Designing a Minibinder Against a Bacterial Universal Stress Protein

The target was a universal stress protein from bacteria, possibly a single domain of it, and the binder was a minibinder of 74 residues. The site posed a mixed chemical problem. Along the target strand from Val141 to Arg147, nonpolar side chains such as Leu142 and Val144 sat close to the positive charges of Arg145 and Arg147. Beside the strand lay a helix carrying Tyr23, Asp26, Ile27, Glu30 and Arg31, and the chain start, Met1 and Ile2, lay nearby. A binder therefore had to cover greasy patches, answer several arginines and still pair with the strand's backbone.

Target sequence: MIKIEKILFPTDFSACSKHALKYALDIAVERGAKLYILHVIPKINVPVGTGGLTFPVSKLYEDMENEAKKNIYRLVPKRFMEKIQVENIIIRGTPFQEINKAAQKYDIDLITIATHGRTGLSHAILGSTAERVVRTAPCPVLCVRYRER

Starting binder sequence: MKIKEISFSEKGNLRLLVEDDEGREFIAEIVKENGLVFLKLEFENGLEVMLFPKDGKFSFEDVEEFHKKFLLKQ

The starting binder laid its own strand, residues 46 to 52, along that target strand, with backbone hydrogen bonds to Val141, Cys143, Arg145 and Arg147. Its C-terminal helix, including Glu65, Phe66, Lys69 and Phe70, covered the target helix and Met1. Everything reported here, structures and outcomes alike, comes from a prediction model rather than from measurement, and real binding may differ.

Each candidate below was built on the working design, meaning the best version so far.

Candidate 1. Two substitutions on the binder's helix came together, E65Q and K69L. Glu65 had rested on target Met1 and formed a salt bridge with target Arg31, while Lys69 had held its positive charge close to that same arginine. Scored against the target, the double variant showed a predicted gain in affinity, and it became the working design. Gln65 now formed a side-chain hydrogen bond to the backbone of Ile2, and Leu69 lay against Ile27 and Glu30. Relief of the repulsion between Lys69 and Arg31 may have contributed, but the pair was tested only together, so neither substitution can take the credit.

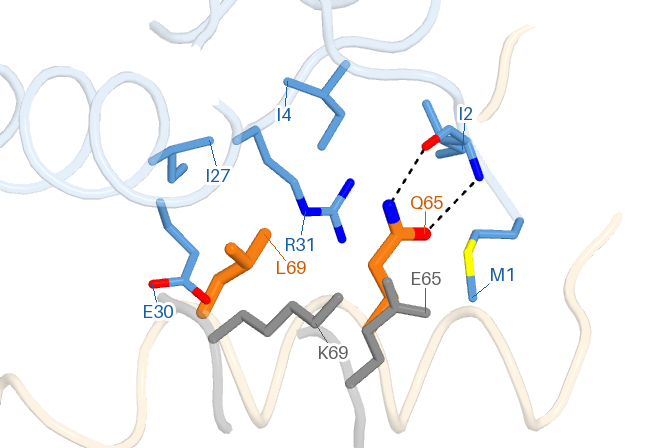
Close-up of E65Q and K69L, with the old side chains in gray, the new ones in orange and target residues including Met1, Ile2, Ile27 and Arg31 in blue. These views use one predicted model apiece and draw its polar contacts as dashes; the description keeps to bonds found in a majority of the models.

Candidate 2. The substitution was K73R, near the binder's C-terminus, where Lys73 had touched target Asp26. After K73R, the predicted affinity for the target was about the same, and the working design kept its lysine. Arg73 touched Asp26 just as Lys73 had. Both side chains are long and positively charged, which probably explains why an acidic neighbor accepted either.

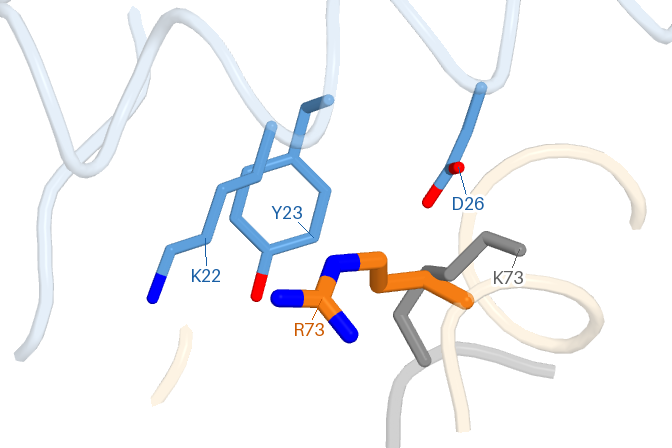
Close-up of K73R, with target residues Lys22, Tyr23 and Asp26.

Candidate 3. L36D changed a strand residue at another edge of the interface, where Leu36 had covered target Val134 and Arg135. In comparison to the working design, the binder carrying L36D showed a predicted loss of affinity for the target, and it was set aside. Asp36 kept no lasting contact with the target. A small charged group is a poor partner for nonpolar Val134, and its possible attraction to Arg135 did not appear as a contact in the model.

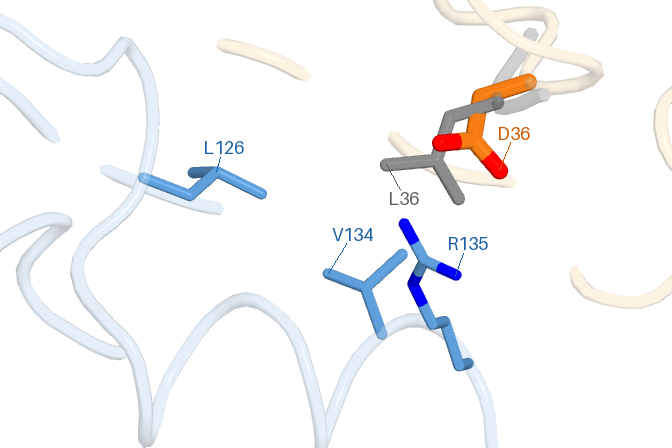
Close-up of L36D, with target residues Leu126, Val134 and Arg135.

Candidate 4. P53K fell in the loop just after the binder's pairing strand, where Pro53 had made only marginal contact with target Pro140. What P53K did to binding, relative to the working design, was improve it by a large margin in the prediction, and Lys53 was carried forward. The new side chain reached both Ile2 and Pro140. The likely reason is length: lysine has a long carbon chain that can lie along nonpolar neighbors. The gain came even though neighboring Lys54 gave up its contact with Cys139 and its hydrogen bond to the backbone of Pro138.

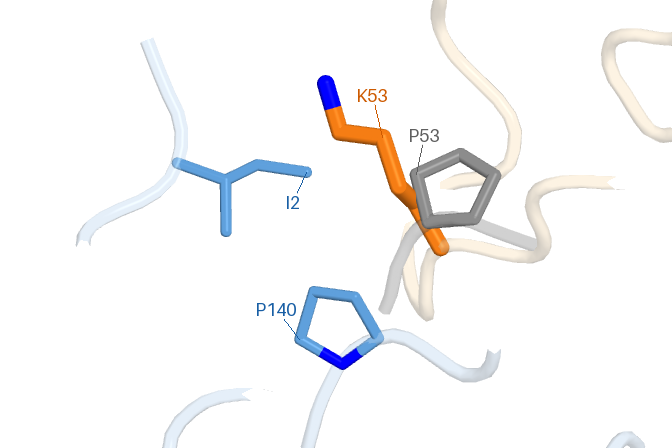
Close-up of P53K, with target residues Ile2 and Pro140.

Candidate 5. L47Q altered the pairing strand, where Leu47 had nestled against two target tyrosines, Tyr23 and Tyr146. Predicted engagement of the target by the L47Q variant waned, so leucine stayed. Gln47 gained a hydrogen bond to Tyr23 and still touched that ring, but the contact with Tyr146 was gone. Nearby, Gly46 lost its backbone pairing with Arg147. Leucine's nonpolar surface probably suited the tyrosine rings better, and the added hydrogen bond did not make up the difference.

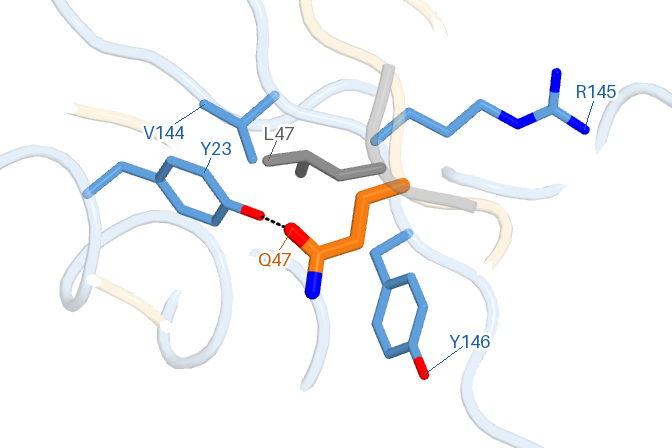
Close-up of L47Q, with target residues Tyr23, Val144, Arg145 and Tyr146.

Candidate 6. E42W and E48Q were made together on neighboring strands. Glu42 had hardly met target Arg147. Glu48 had done much more, with a salt bridge to Arg145, contact with Arg147 and backbone pairing with Arg145. With both changes made, the binder was expected to bind the target worse, and neither was kept. Trp42 found no lasting contact, while Gln48 kept its backbone pairing and touched Arg145 without the salt bridge. Loss of the negative charge at 48 is a plausible cause, though the pairing with E42W leaves the blame undivided.

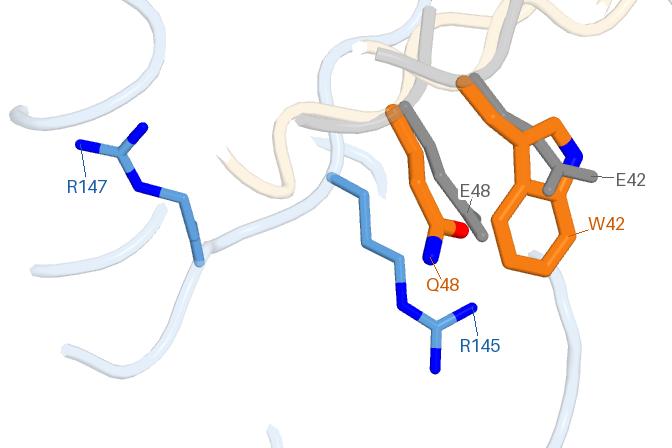
Close-up of E42W and E48Q, with target residues Arg145 and Arg147.

Candidate 7. Q65K returned to the helix position facing the target's chain start. Gln65 had touched Met1 and Ile2 and held a hydrogen bond to the backbone of Ile2. Scored against the target, the Q65K variant showed a large predicted loss in affinity, and glutamine remained. Lys65 touched only Met1, and the hydrogen bond disappeared. A positive charge in the neighborhood of Arg31 may have made matters worse.

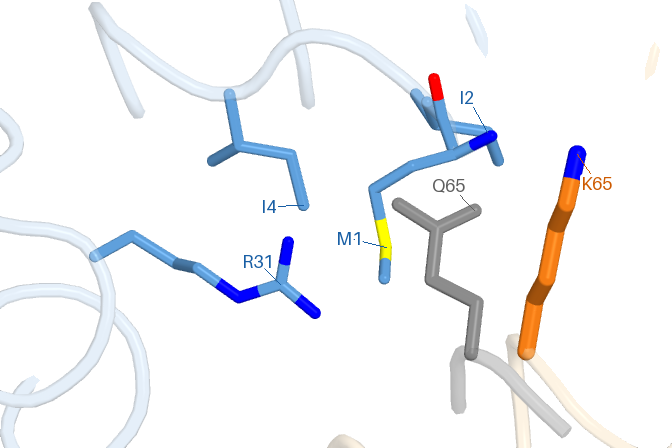
Close-up of Q65K, with target residues Met1, Ile2, Ile4 and Arg31.

Candidate 8. Q65I tried a nonpolar side chain at the same position, replacing the glutamine that touched Met1 and Ile2 and bonded to the backbone of Ile2. After Q65I, the predicted affinity for the target was lower, and the working design stood. Ile65 kept contact with Met1 alone. Isoleucine cannot form a side-chain hydrogen bond, so the loss of that bond is the simplest explanation.

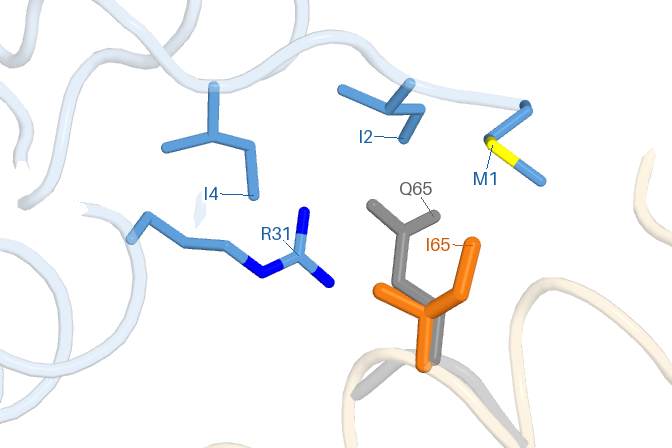
Close-up of Q65I, with target residues Met1, Ile2, Ile4 and Arg31.

Candidate 9. E48K reversed the charge at a position where Glu48 had formed a salt bridge with target Arg145, touched Arg147 and paired through its backbone with Arg145. In comparison to the working design, the binder carrying E48K showed a large predicted loss of affinity for the target, and it was dropped. The model settled on no reliable arrangement, so the new contacts cannot be read. Repulsion between lysine and the two arginines is a reasonable inference.

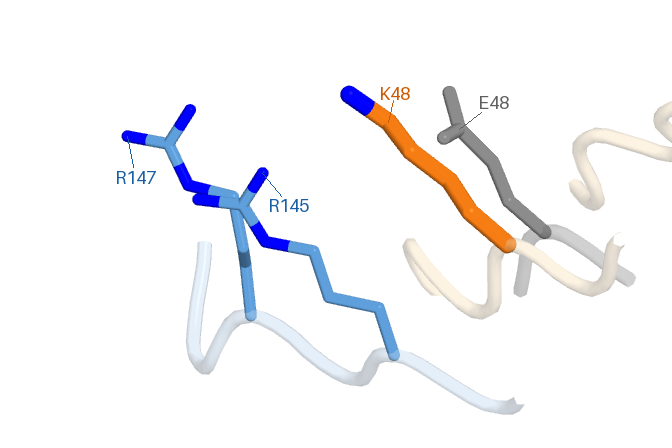
Close-up of E48K, with target residues Arg145 and Arg147.

Candidate 10. G46M and E61L were combined. Gly46 had paired through its backbone with the backbone of target Arg147, and Glu61, on the helix, had touched Met1 and formed a side-chain hydrogen bond to its backbone. What the pair did to binding, relative to the working design, was reduce it severely in the prediction, and both were rejected. Again no dependable complex emerged. Leucine could not have replaced Glu61's hydrogen bond, but the two effects cannot be separated.

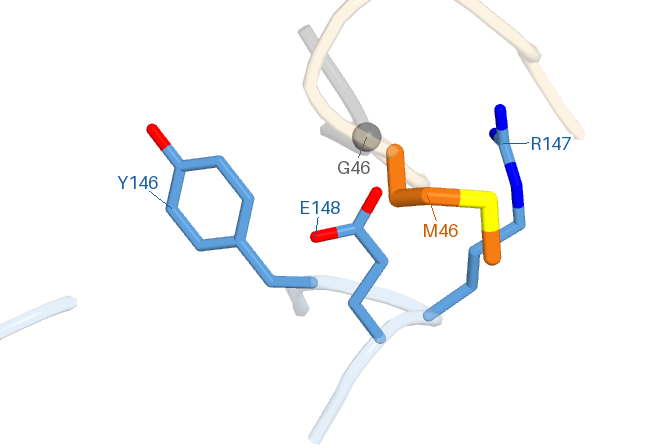
Close-up of G46M laid onto the earlier design's pose, with target residues Tyr146, Arg147 and Glu148.

Candidate 11. K53M revisited the loop position where Lys53 touched Ile2 and Pro140. Predicted engagement of the target by the K53M variant weakened, and lysine was retained. Met53 touched the same two residues, so the local contacts do not explain the result. Methionine is long but uncharged, which hints that lysine's charge matters here as well as its reach.

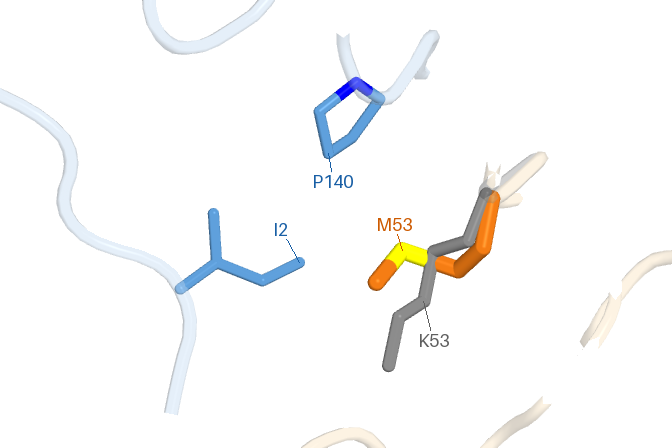
Close-up of K53M, with target residues Ile2 and Pro140.

Candidate 12. L36Q gave position 36 an uncharged polar side chain in place of the leucine that covered Val134 and Arg135. With L36Q made, the binder was expected to bind the target less well, and leucine stayed. Gln36 still touched Arg135 but no longer Val134. As with aspartate, a polar group probably made a weaker partner for that nonpolar valine.

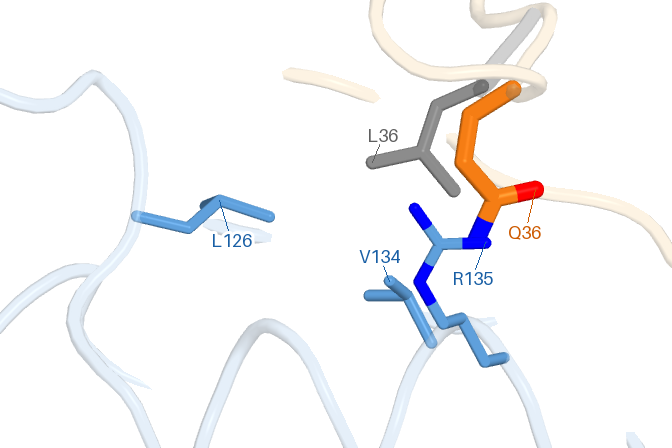
Close-up of L36Q, with target residues Leu126, Val134 and Arg135.

Candidate 13. Q65W placed a large aromatic ring where Gln65 had touched Met1 and Ile2 and bonded to the backbone of Ile2. Scored against the target, the Q65W variant showed a predicted loss in affinity, and it was not adopted. Trp65 touched Met1, Ile2 and also Ile4, yet the hydrogen bond was gone, and Val49 and Leu51 both lost contact with Leu142. Extra surface apparently did not compensate for the missing bond.

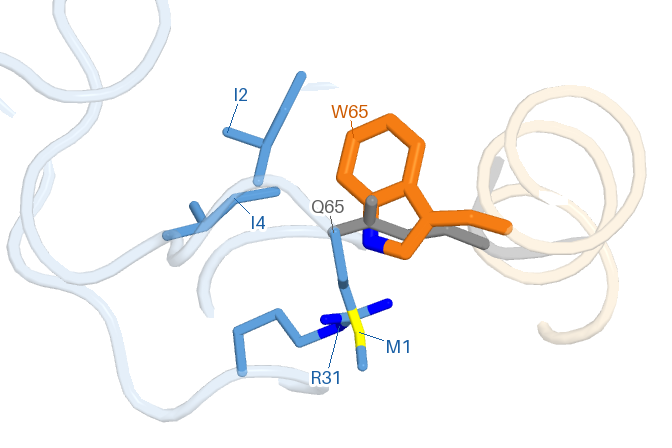
Close-up of Q65W, with target residues Met1, Ile2, Ile4 and Arg31.

Candidate 14. F43Y and G46L were made together. Phe43 had only grazed target Arg147, while Gly46 had paired with that residue backbone to backbone. After the two substitutions, the predicted affinity for the target was far lower, and the working design was unchanged. Tyr43 made no lasting contact. Leu46 kept the backbone pairing, but contacts from Leu47 to Tyr146, Phe52 to Val141 and Phe70 to Ile27 were lost. Added bulk at 46 may have disturbed the fit, though the combined test cannot confirm it.

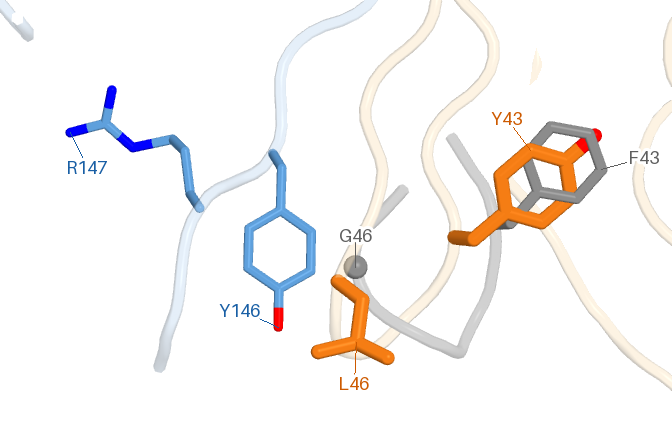
Close-up of F43Y and G46L, with target residues Tyr146 and Arg147.

Candidate 15. F70M changed a helix residue whose aromatic ring had touched target Tyr23, Ile27, Leu142 and Val144. In comparison to the working design, the binder carrying F70M showed a predicted gain in affinity for the target, and Met70 was carried forward. It touched only Tyr23 and Leu142. Elsewhere, Phe66 met Leu110, Leu72 met Asp26 and Val49 met Val144, while Leu47 lost Tyr146 and Leu51 lost Leu142. This mixed balance does not clearly explain the gain; methionine's flexible nonpolar chain may simply have fitted better than a rigid ring.

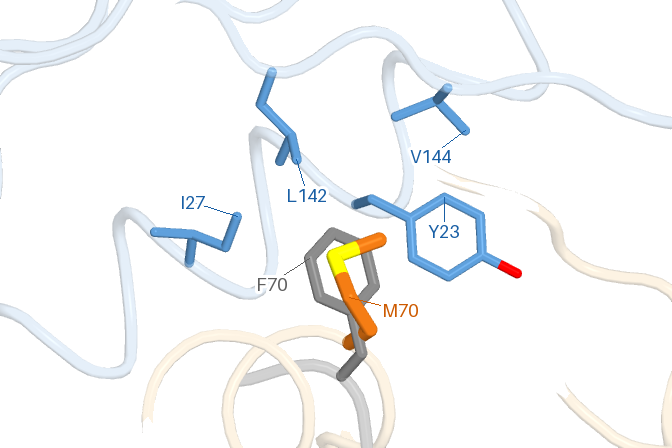
Close-up of F70M, with target residues Tyr23, Ile27, Leu142 and Val144.

Candidate 16. Q65K was tried again, now alongside Met70. Gln65 still touched Met1 and Ile2 and held its hydrogen bond to the backbone of Ile2. What Q65K did to binding, relative to the working design, was reduce it by a large margin in the prediction, so glutamine stayed. Lys65 touched only Met1, and both Leu51 and Lys53 lost contact with Ile2. The missing hydrogen bond and the unfavorable charge near Arg31 remain the likely reasons, as they were before F70M.

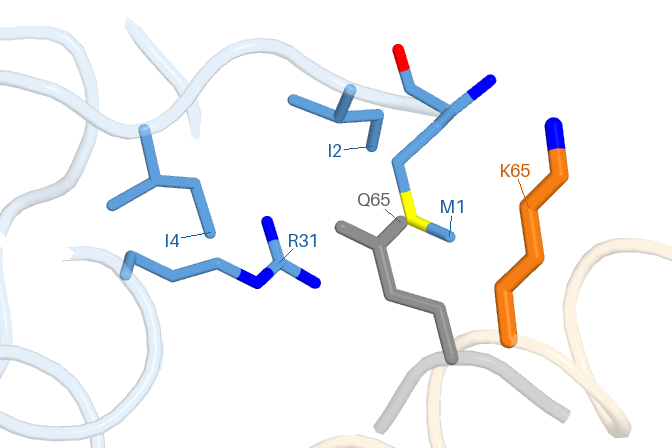
Close-up of Q65K in the Met70 background, with target residues Met1, Ile2, Ile4 and Arg31.

The best design overall was the one that emerged from candidate 15, carrying E65Q, K69L, P53K and F70M. Its predicted affinity was far higher than that of the starting binder, and the model placed it with confidence.

Final binder sequence: MKIKEISFSEKGNLRLLVEDDEGREFIAEIVKENGLVFLKLEFENGLEVMLFKKDGKFSFEDVEQFHKLMLLKQ

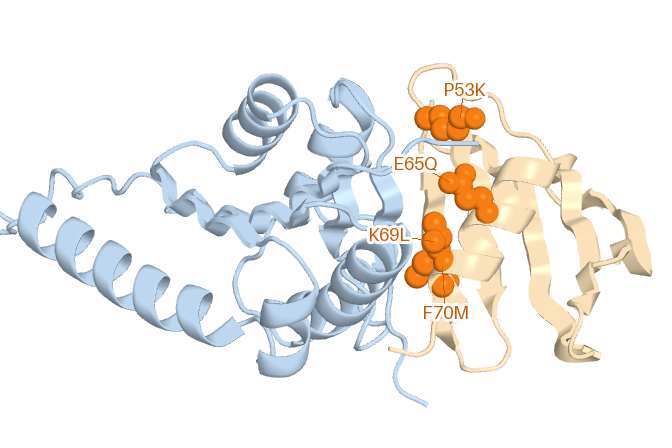
The whole final complex, with the target in pale blue, the binder in pale orange and the side chains that differ from the start shown as orange spheres.

What this target wants, according to the predictions, is a binder strand that pairs with its 141 to 145 stretch, flanked by side chains matched to each local surface. Position 65 gave the most thoroughly tested lesson: the predictions favored glutamine, which bonds to the backbone of Ile2, over lysine, isoleucine and tryptophan. Position 36 favored leucine against Val134 over aspartate or glutamine, and position 47 favored leucine against Tyr23 over glutamine. Position 48 called for a negative charge facing Arg145; lysine there was strongly disfavored, while the evidence against glutamine is clouded by its partner substitution. Position 53 favored lysine, long and charged, over both proline and methionine. Position 70 favored methionine over phenylalanine, for reasons the contacts leave open, and position 73 accepted lysine or arginine beside Asp26. Leucine at 69 suits the surface around Ile27, but its benefit was never separated from that of Gln65. Glycine at 46 is best left alone, with the caution that larger residues there were tested only in combination. Above all, the predictions advise against adding positive charge near Arg31 or Arg145, and against giving up a well-placed hydrogen bond merely to gain surface.